The target is the maltose/maltodextrin import ATP-binding protein MalK from Thomasclavelia cocleata.

Target sequence: MNLYCLNMKTWTGLENLQYLANIKKVCSDKELMDLIKVFDLENVIEKKYKTYSLGMQQKLRIIQVLMDNPKYLILDEPFEALDKKIKLITRNYLDMYLSKDPNRKLIYTSHDETDDDFTDCILEINDRTIDMI

Starting minibinder sequence: GLSEAERKAKEAAFQKSLAQLAAFIEALFSDDDSDEELPKIRIVRIKFSEDDKDALEKLKEAIRRVKEKKELRQALASSN

This is the structural model for those sequences.
Amino acid sequence: MNLYCLNMKTWTGLENLQYLANIKKVCSDKELMDLIKVFDLENVIEKKYKTYSLGMQQKLRIIQVLMDNPKYLILDEPFEALDKKIKLITRNYLDMYLSKDPNRKLIYTSHDETDDDFTDCILEINDRTIDMI
Amino acid sequence: GLSEAERKAKEAAFQKSLAQLAAFIEALFSDDDSDEELPKIRIVRIKFSEDDKDALEKLKEAIRRVKEKKELRQALASSN
């Protein structure tokens, strides 16, 4: 799975994002602010990370994974902490992201049955049996 | 319940499934996009139950190894 960046609890969400973007030499400030807006973090991004809900933390982690334009995107329960509105926004963003480069791929884990129309292929693990649906 | 022979057979079948899955992921992460005539698979969901947590972790490790291998190949190719 993609490794999520360790976030400093006493830094703001914005400081954590800007630090990572600078180290990786990716994302203009405009691109970063666009991602922040997509994931509905504008009003909280300048608050300290230690105050973030699990949902806010998950949105920040998704931005961090997306900022360096990964070819192989592997996400562990990316929708777990997201409300329905943000889940839909995230799905639409990921679909658009993948459409820009035919070599980009997404693999994700999920318990939730409601994503069938988002995915091309389901790998199901049941009693140590792996089936493709 | 299971005898030692049955347990070994079940584990061997699981390892075979992991190997087949790794081959599928290798193909999914193909760098050759000029000859792709298959339906494009871009988004793969891994569905699991909590009873299969150990199996899920082994699957995630197999996928991670394939990704690292492909990223190394791409880094070497881009160096000309």

All structures and binding effects described here come from computational predictions of the complex, not from measurements.

The first design, F24V/K47E, is predicted to be strongly deleterious relative to the starting binder, which serves as the reference. In the reference, Phe24 of the binder's first helix rests against target Met132, and Lys47 of its strand forms a salt bridge with target Glu124. Valine shortens the former side chain, and glutamate would put like charges together at the latter site. The variant has no reliable modelled pose, so these explanations remain tentative.

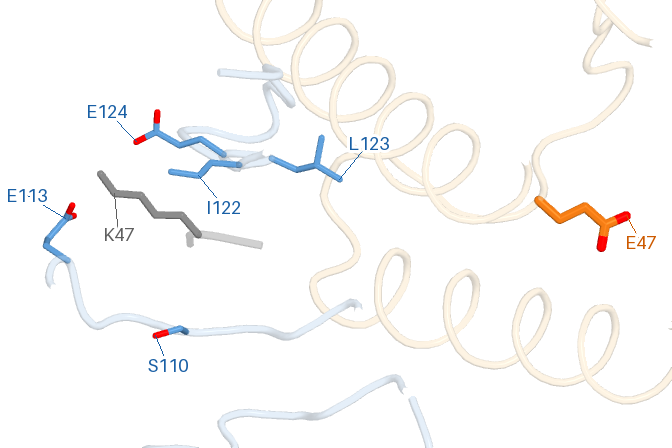
K47E near target Glu113 and Glu124, with the variant overlaid on the earlier pose, the old side chain in gray, the new in orange and target residues in blue. These views use one predicted model apiece and draw its polar contacts as dashes; a bond that most other predictions lack is treated as absent in the text.

R42W/D54E gives much lower predicted affinity. Binder Arg42, in the loop before the strand, forms a salt bridge with target Asp95, whereas tryptophan lies against target Ile107, Cys121 and Met132. In the second helix, Glu54 does not retain the original salt bridge to target Arg128. The pose shifts and first-helix contacts are lost, possibly to accommodate the bulky indole, although the substitutions are not separated.

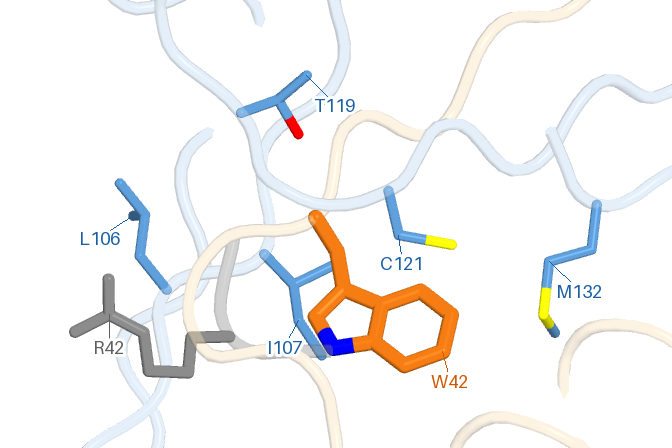
R42W near target Ile107, Cys121 and Met132, with the old binder overlaid on the new pose.

L28S/V44I is predicted to be deleterious. Leu28 in the binder's first helix covers target Lys105 and Ile107, while serine only grazes Lys105. On the strand, Ile44 keeps the backbone hydrogen bonds of valine and adds contact with target Ile107. Lost nonpolar coverage at position 28 is a plausible cause, but crowding at 44 cannot be excluded.

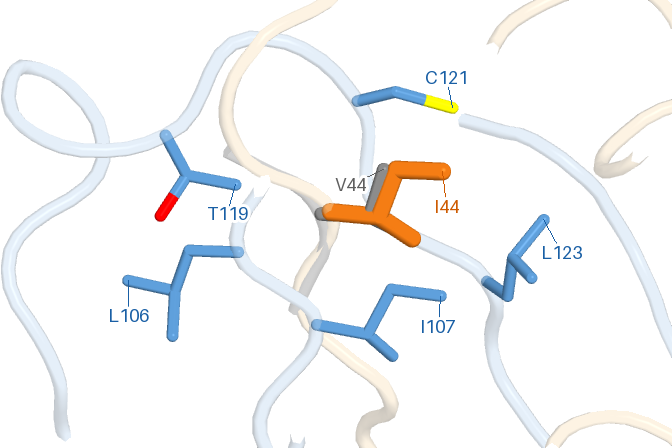
V44I beside target Leu106, Ile107 and Leu123.

Predicted affinity is far lower for I41T. Binder Ile41 lies against target Cys121, and its backbone hydrogen-bonds to target Lys105. The variant adopts a different pose, with threonine beside target Glu124. A hydrophobic side chain here may help hold the adjoining strand in register.

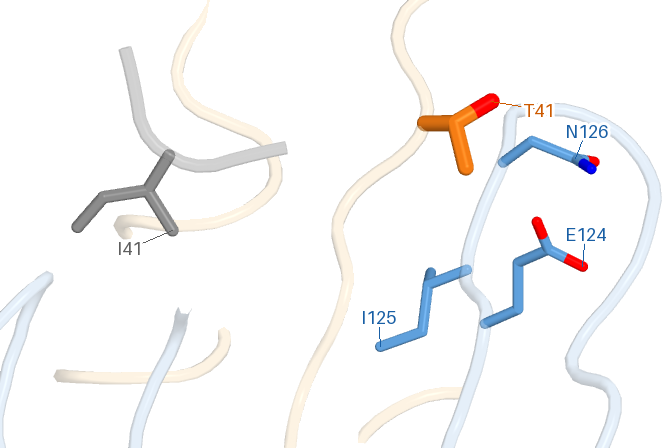
I41T near target Glu124, Ile125 and Asn126, with the old binder overlaid on the new pose.

The R45K/K60E design is predicted to be deleterious. On the binder strand, Lys45 preserves arginine's contacts with target Tyr108, Ser110 and Thr119 and adds a salt bridge to target Asp116. In the second helix, Glu60 loses the salt bridge to target Asp76 and the contact with target Thr109. Charge reversal near an aspartate is the more obvious liability, though it is not tested alone.

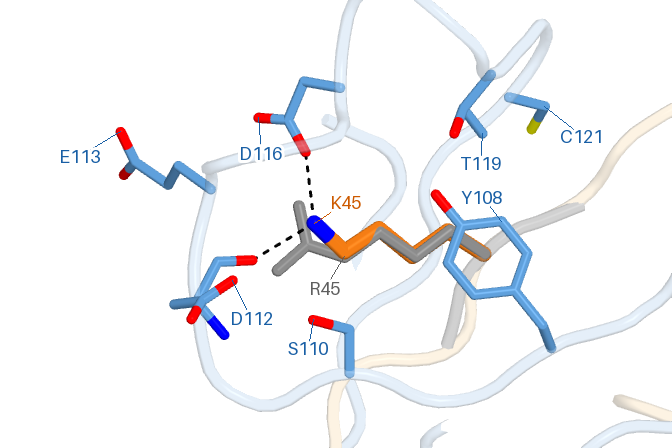
R45K among target Tyr108, Ser110, Asp116 and Thr119.

D52N is predicted to be neutral. At this binder loop position, both residues lie against target Ile125 and Asn126 and hydrogen-bond to the backbone of target Asp127 and Arg128. Shape and hydrogen bonding therefore appear to matter more than charge.

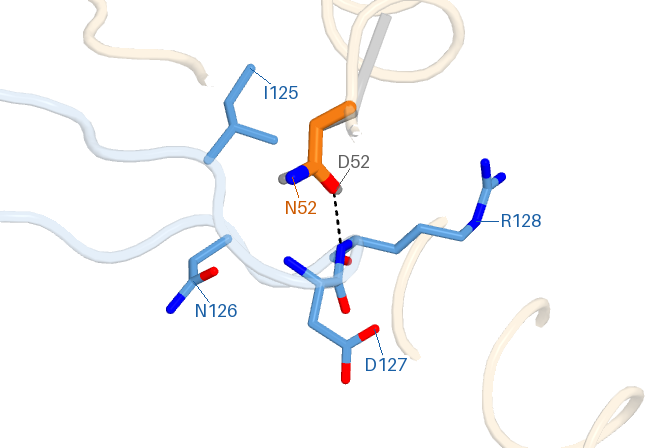
D52N beside target Ile125, Asn126, Asp127 and Arg128.

For F29L/I41K, predicted affinity is much lower. Phe29 in the binder's first helix sits against target Tyr72, Lys105 and Ile107. In the variant's altered pose, Leu29 meets target Ile130 instead, and Lys41 forms a salt bridge with target Glu124. The resemblance to I41T suggests that a polar residue at 41 destabilizes the original arrangement, although losing the aromatic ring may contribute.

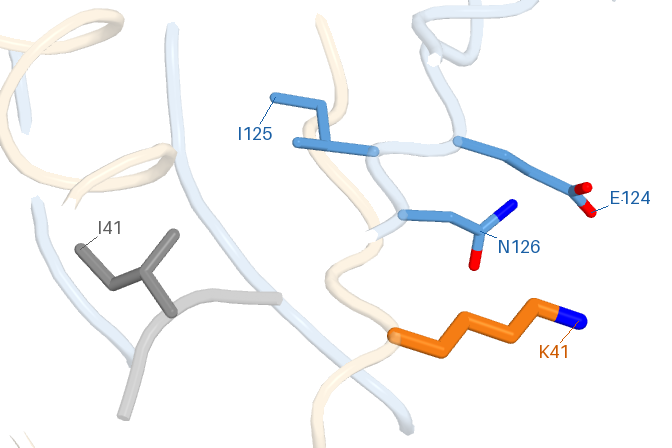
I41K near target Glu124, Ile125 and Asn126, with the old binder overlaid on the new pose.

R45K/A55L is predicted to be deleterious. Binder Lys45 again pairs with target Asp116, and Leu55 in the second helix adds target Ile125 to alanine's contact with target Arg128. Nearby, binder Asp52 loses contact with target Asn126, which may indicate crowding. Both designs containing Lys45 fare worse, so a cost of replacing arginine also remains possible.

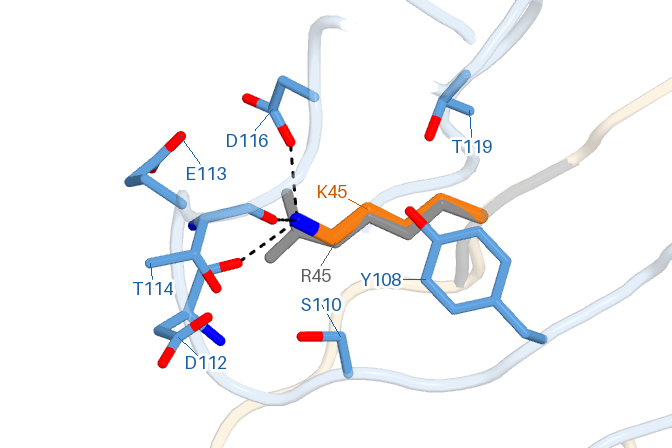
R45K near target Asp112, Thr114 and Asp116.

Predicted affinity is essentially unchanged by R42A. Alanine gives up the salt bridge to target Asp95 but retains backbone hydrogen bonds to target Leu106 and Asp120. This position seems to contribute mainly through its backbone, so the lost salt bridge is an unlikely explanation for R42W/D54E.

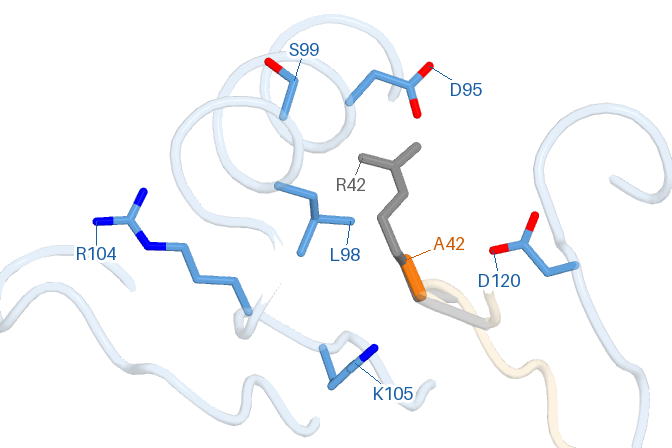
R42A near target Asp95, Leu98 and Asp120.

E11V lowers predicted affinity. Glu11 in the binder's first helix forms a salt bridge with target Arg128, whereas valine makes no persistent contact. Unlike the pair at position 42, this charge pair appears to be useful.

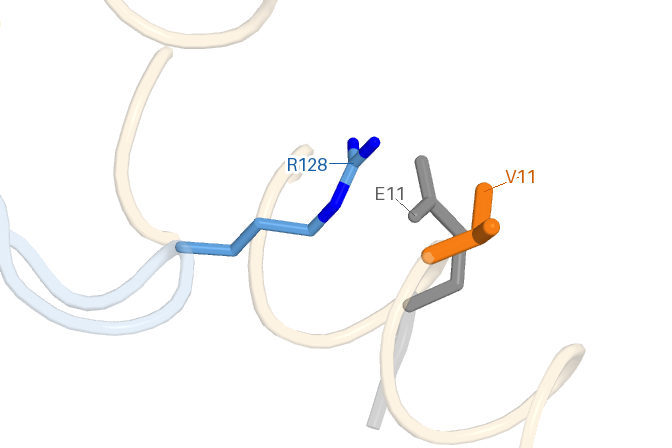
E11V and target Arg128.

V44A/I63V is predicted to be strongly deleterious. Binder Ala44 keeps the strand's backbone hydrogen bonds but no longer reaches target Leu123. In the second helix, Val63 retains target Ile74 but loses target Ile107, and binder Leu56 and Leu59 lose contact with target Ile125. Together, the smaller side chains probably leave the hydrophobic center of the interface underfilled.

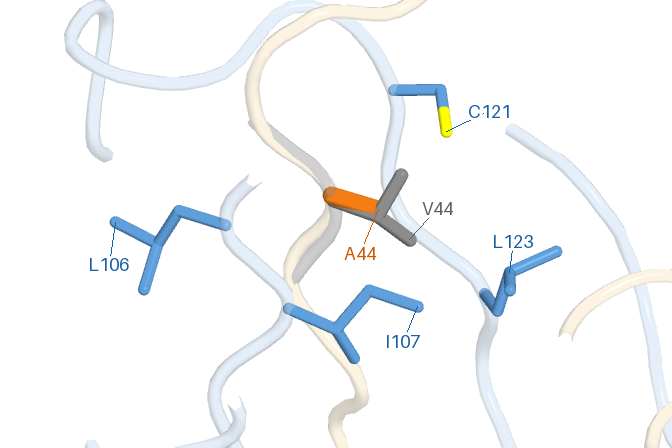
V44A beside target Leu106, Ile107 and Leu123.

Lower affinity is predicted for F29Y/A55V. Binder Tyr29 keeps phenylalanine's contacts with target Tyr72, Lys105 and Ile107 but loses the hydrogen bond between its backbone and that tyrosine. Binder Val55, like leucine before it, adds contact with target Ile125. Either the new hydroxyl or the extra bulk at 55 could be responsible.

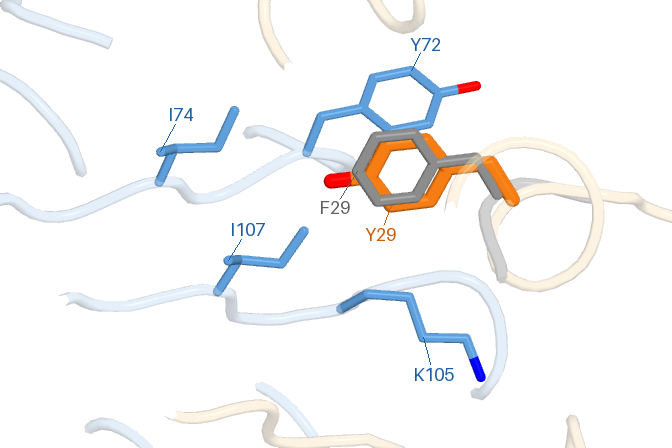
F29Y among target Tyr72, Ile74, Lys105 and Ile107.

F48V is predicted to be deleterious. Just beyond the binder strand, Phe48 spans target Glu77, Thr109, Ser110, His111 and Ile125, of which valine reaches only Ile125. Binder Ile46 also loses packing. A new backbone hydrogen bond from binder Ser49 to target Ile125 apparently cannot compensate for the missing ring.

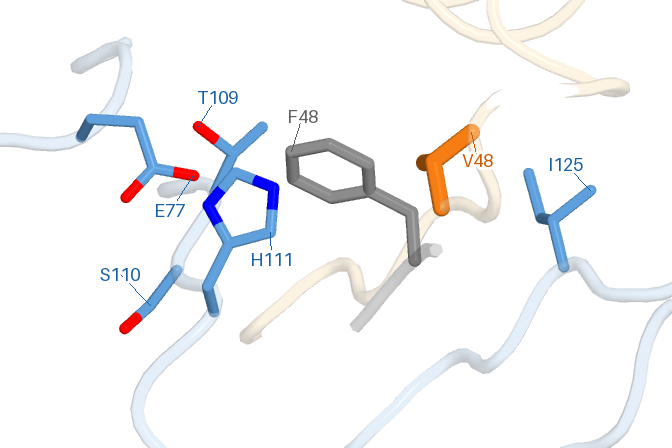
F48V near target Glu77, Thr109, Ser110, His111 and Ile125.

E37K/R64I is predicted to be beneficial and becomes the reference. Binder loop position 37 makes no persistent target contact with either side chain. In the second helix, Arg64 only grazes target Met1, and Ile64 only grazes target Asn2. These contacts do not explain the gain, and neither substitution can be credited individually.

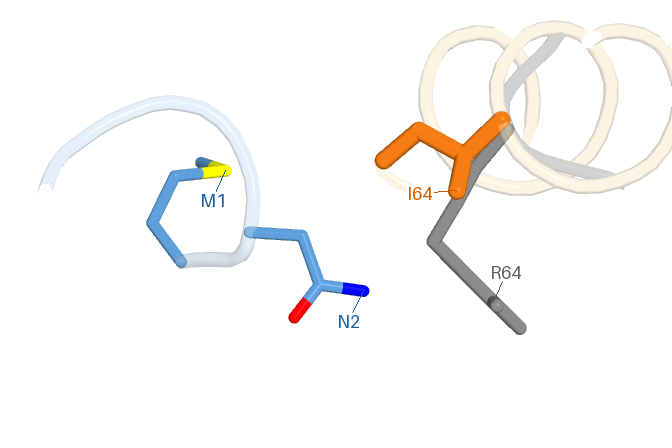
R64I near target Met1 and Asn2.

Against this reference, K58R is predicted to be neutral. Both side chains place a positive charge from the binder's second helix near target Arg128, so any repulsion presumably persists.

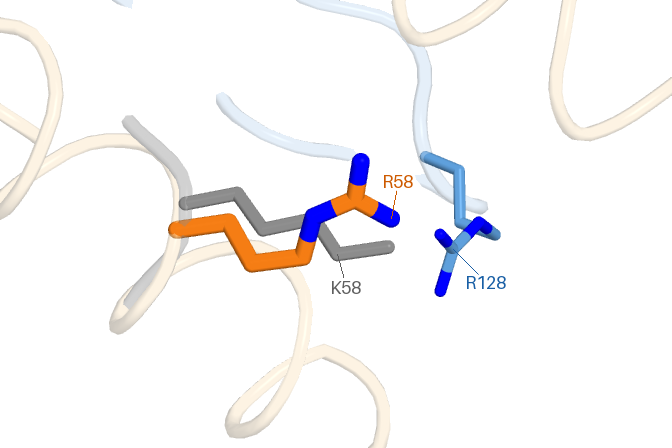
K58R and target Arg128.

With F24L, predicted affinity is lower. In the reference, binder Phe24 contacts target Leu123 and Met132, whereas leucine retains only Met132. Binder Ile46 also loses contact with target Leu123. The broad aromatic ring seems to fill this site better than a smaller aliphatic group, consistent with the earlier design containing F24V.

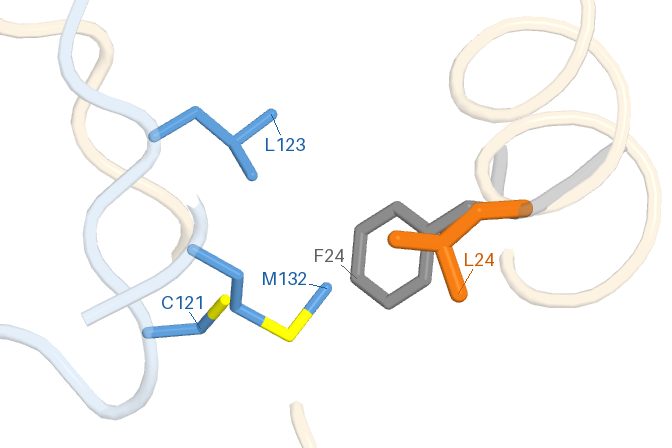
F24L beside target Cys121, Leu123 and Met132.

L21A is predicted to be beneficial and is carried into the reference alongside E37K/R64I. Leu21 in the binder's first helix makes only marginal contact with target Leu123, while alanine lies against target Ile130. Binder Leu18 now also reaches that isoleucine, Ser17 hydrogen-bonds to its backbone, and Phe24 gains contact with target Cys121. The smaller side chain probably lets the helix settle closer, outweighing a lost contact between binder Leu28 and target Ile107.

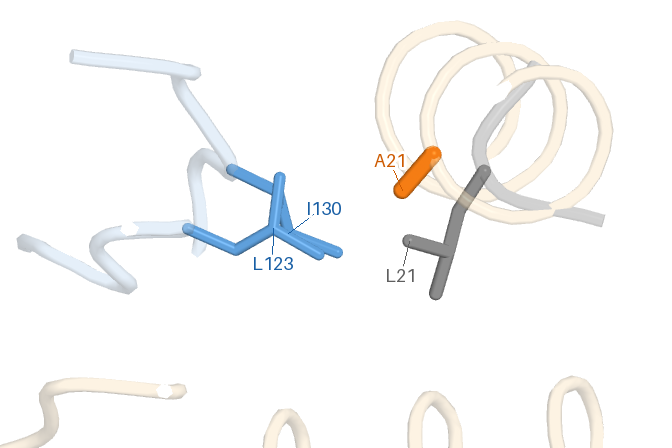
L21A near target Leu123 and Ile130.

E71Q leaves predicted affinity about the same and is not retained. Glutamine in the binder's second helix rests against target Tyr72, which glutamate only brushes. The added contact at this apparently peripheral position brings no clear advantage.

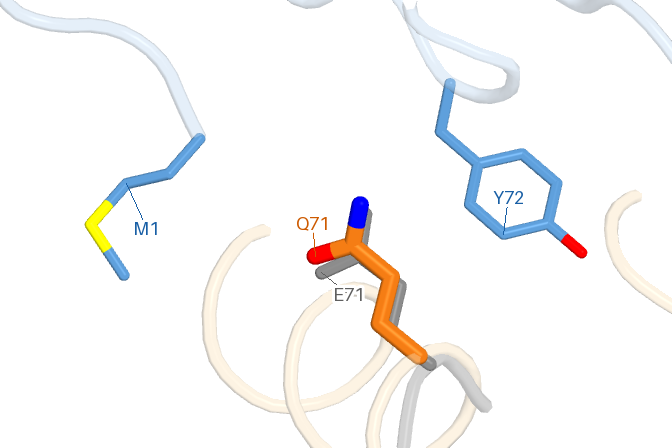
E71Q near target Met1 and Tyr72.

F14H is predicted to be neutral, leaving the reference unchanged. Phe14 in the binder's first helix lies against target Arg128 and Ile130. Histidine loses the isoleucine contact but hydrogen-bonds to the arginine's side chain and backbone, suggesting an even exchange of nonpolar for polar interactions.

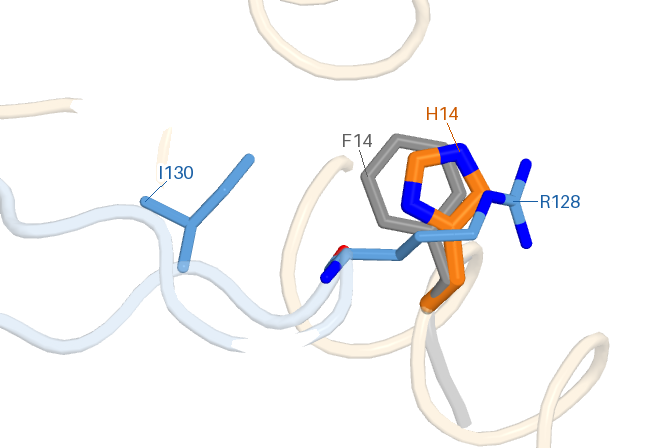
F14H beside target Arg128 and Ile130.

The best design is L21A/E37K/R64I, which has a confidently modelled interface and higher predicted affinity than the starting binder.

Final sequence: GLSEAERKAKEAAFQKSLAQAAAFIEALFSDDDSDEKLPKIRIVRIKFSEDDKDALEKLKEAIIRVKEKKELRQALASSN

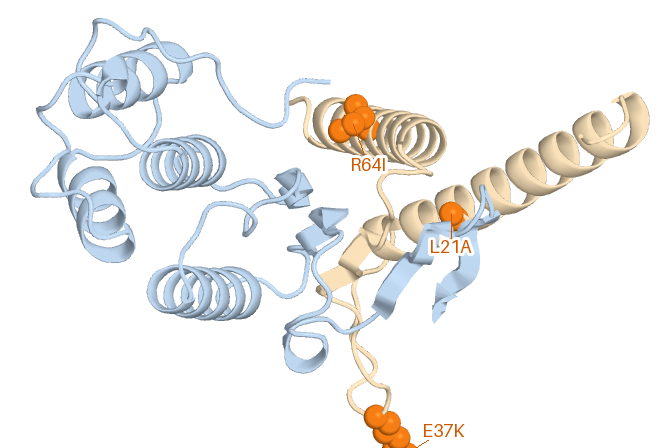
The final complex, with the target in pale blue, the binder in pale orange and side chains that differ from the start as orange spheres.

Overall, the predictions favor a binder strand, residues 43–47, that pairs through its backbone with target segments 106–110 and 120–125, with helices covering the adjacent hydrophobic surface. Single substitutions support keeping hydrophobic Ile41 before the strand, aromatic Phe24 and Phe48, a small residue at binder position 21, and acidic Glu11 opposite target Arg128. Paired substitutions give less direct support for the binder's nonpolar Leu28, Phe29, Val44 and Ile63, small Ala55, and basic Arg45, Lys47 and Lys60. Lys37 and Ile64 are favored as a pair, for reasons that remain unclear.

The binder tolerates histidine at 14, alanine at 42, asparagine at 52, arginine at 58 and glutamine at 71. The predictions argue against polar residues at 41 and smaller side chains at 24 or 48. More tentatively, they disfavor tryptophan at 42, shrinking 44 and 63 together, and acidic residues facing target Asp76 or Glu124.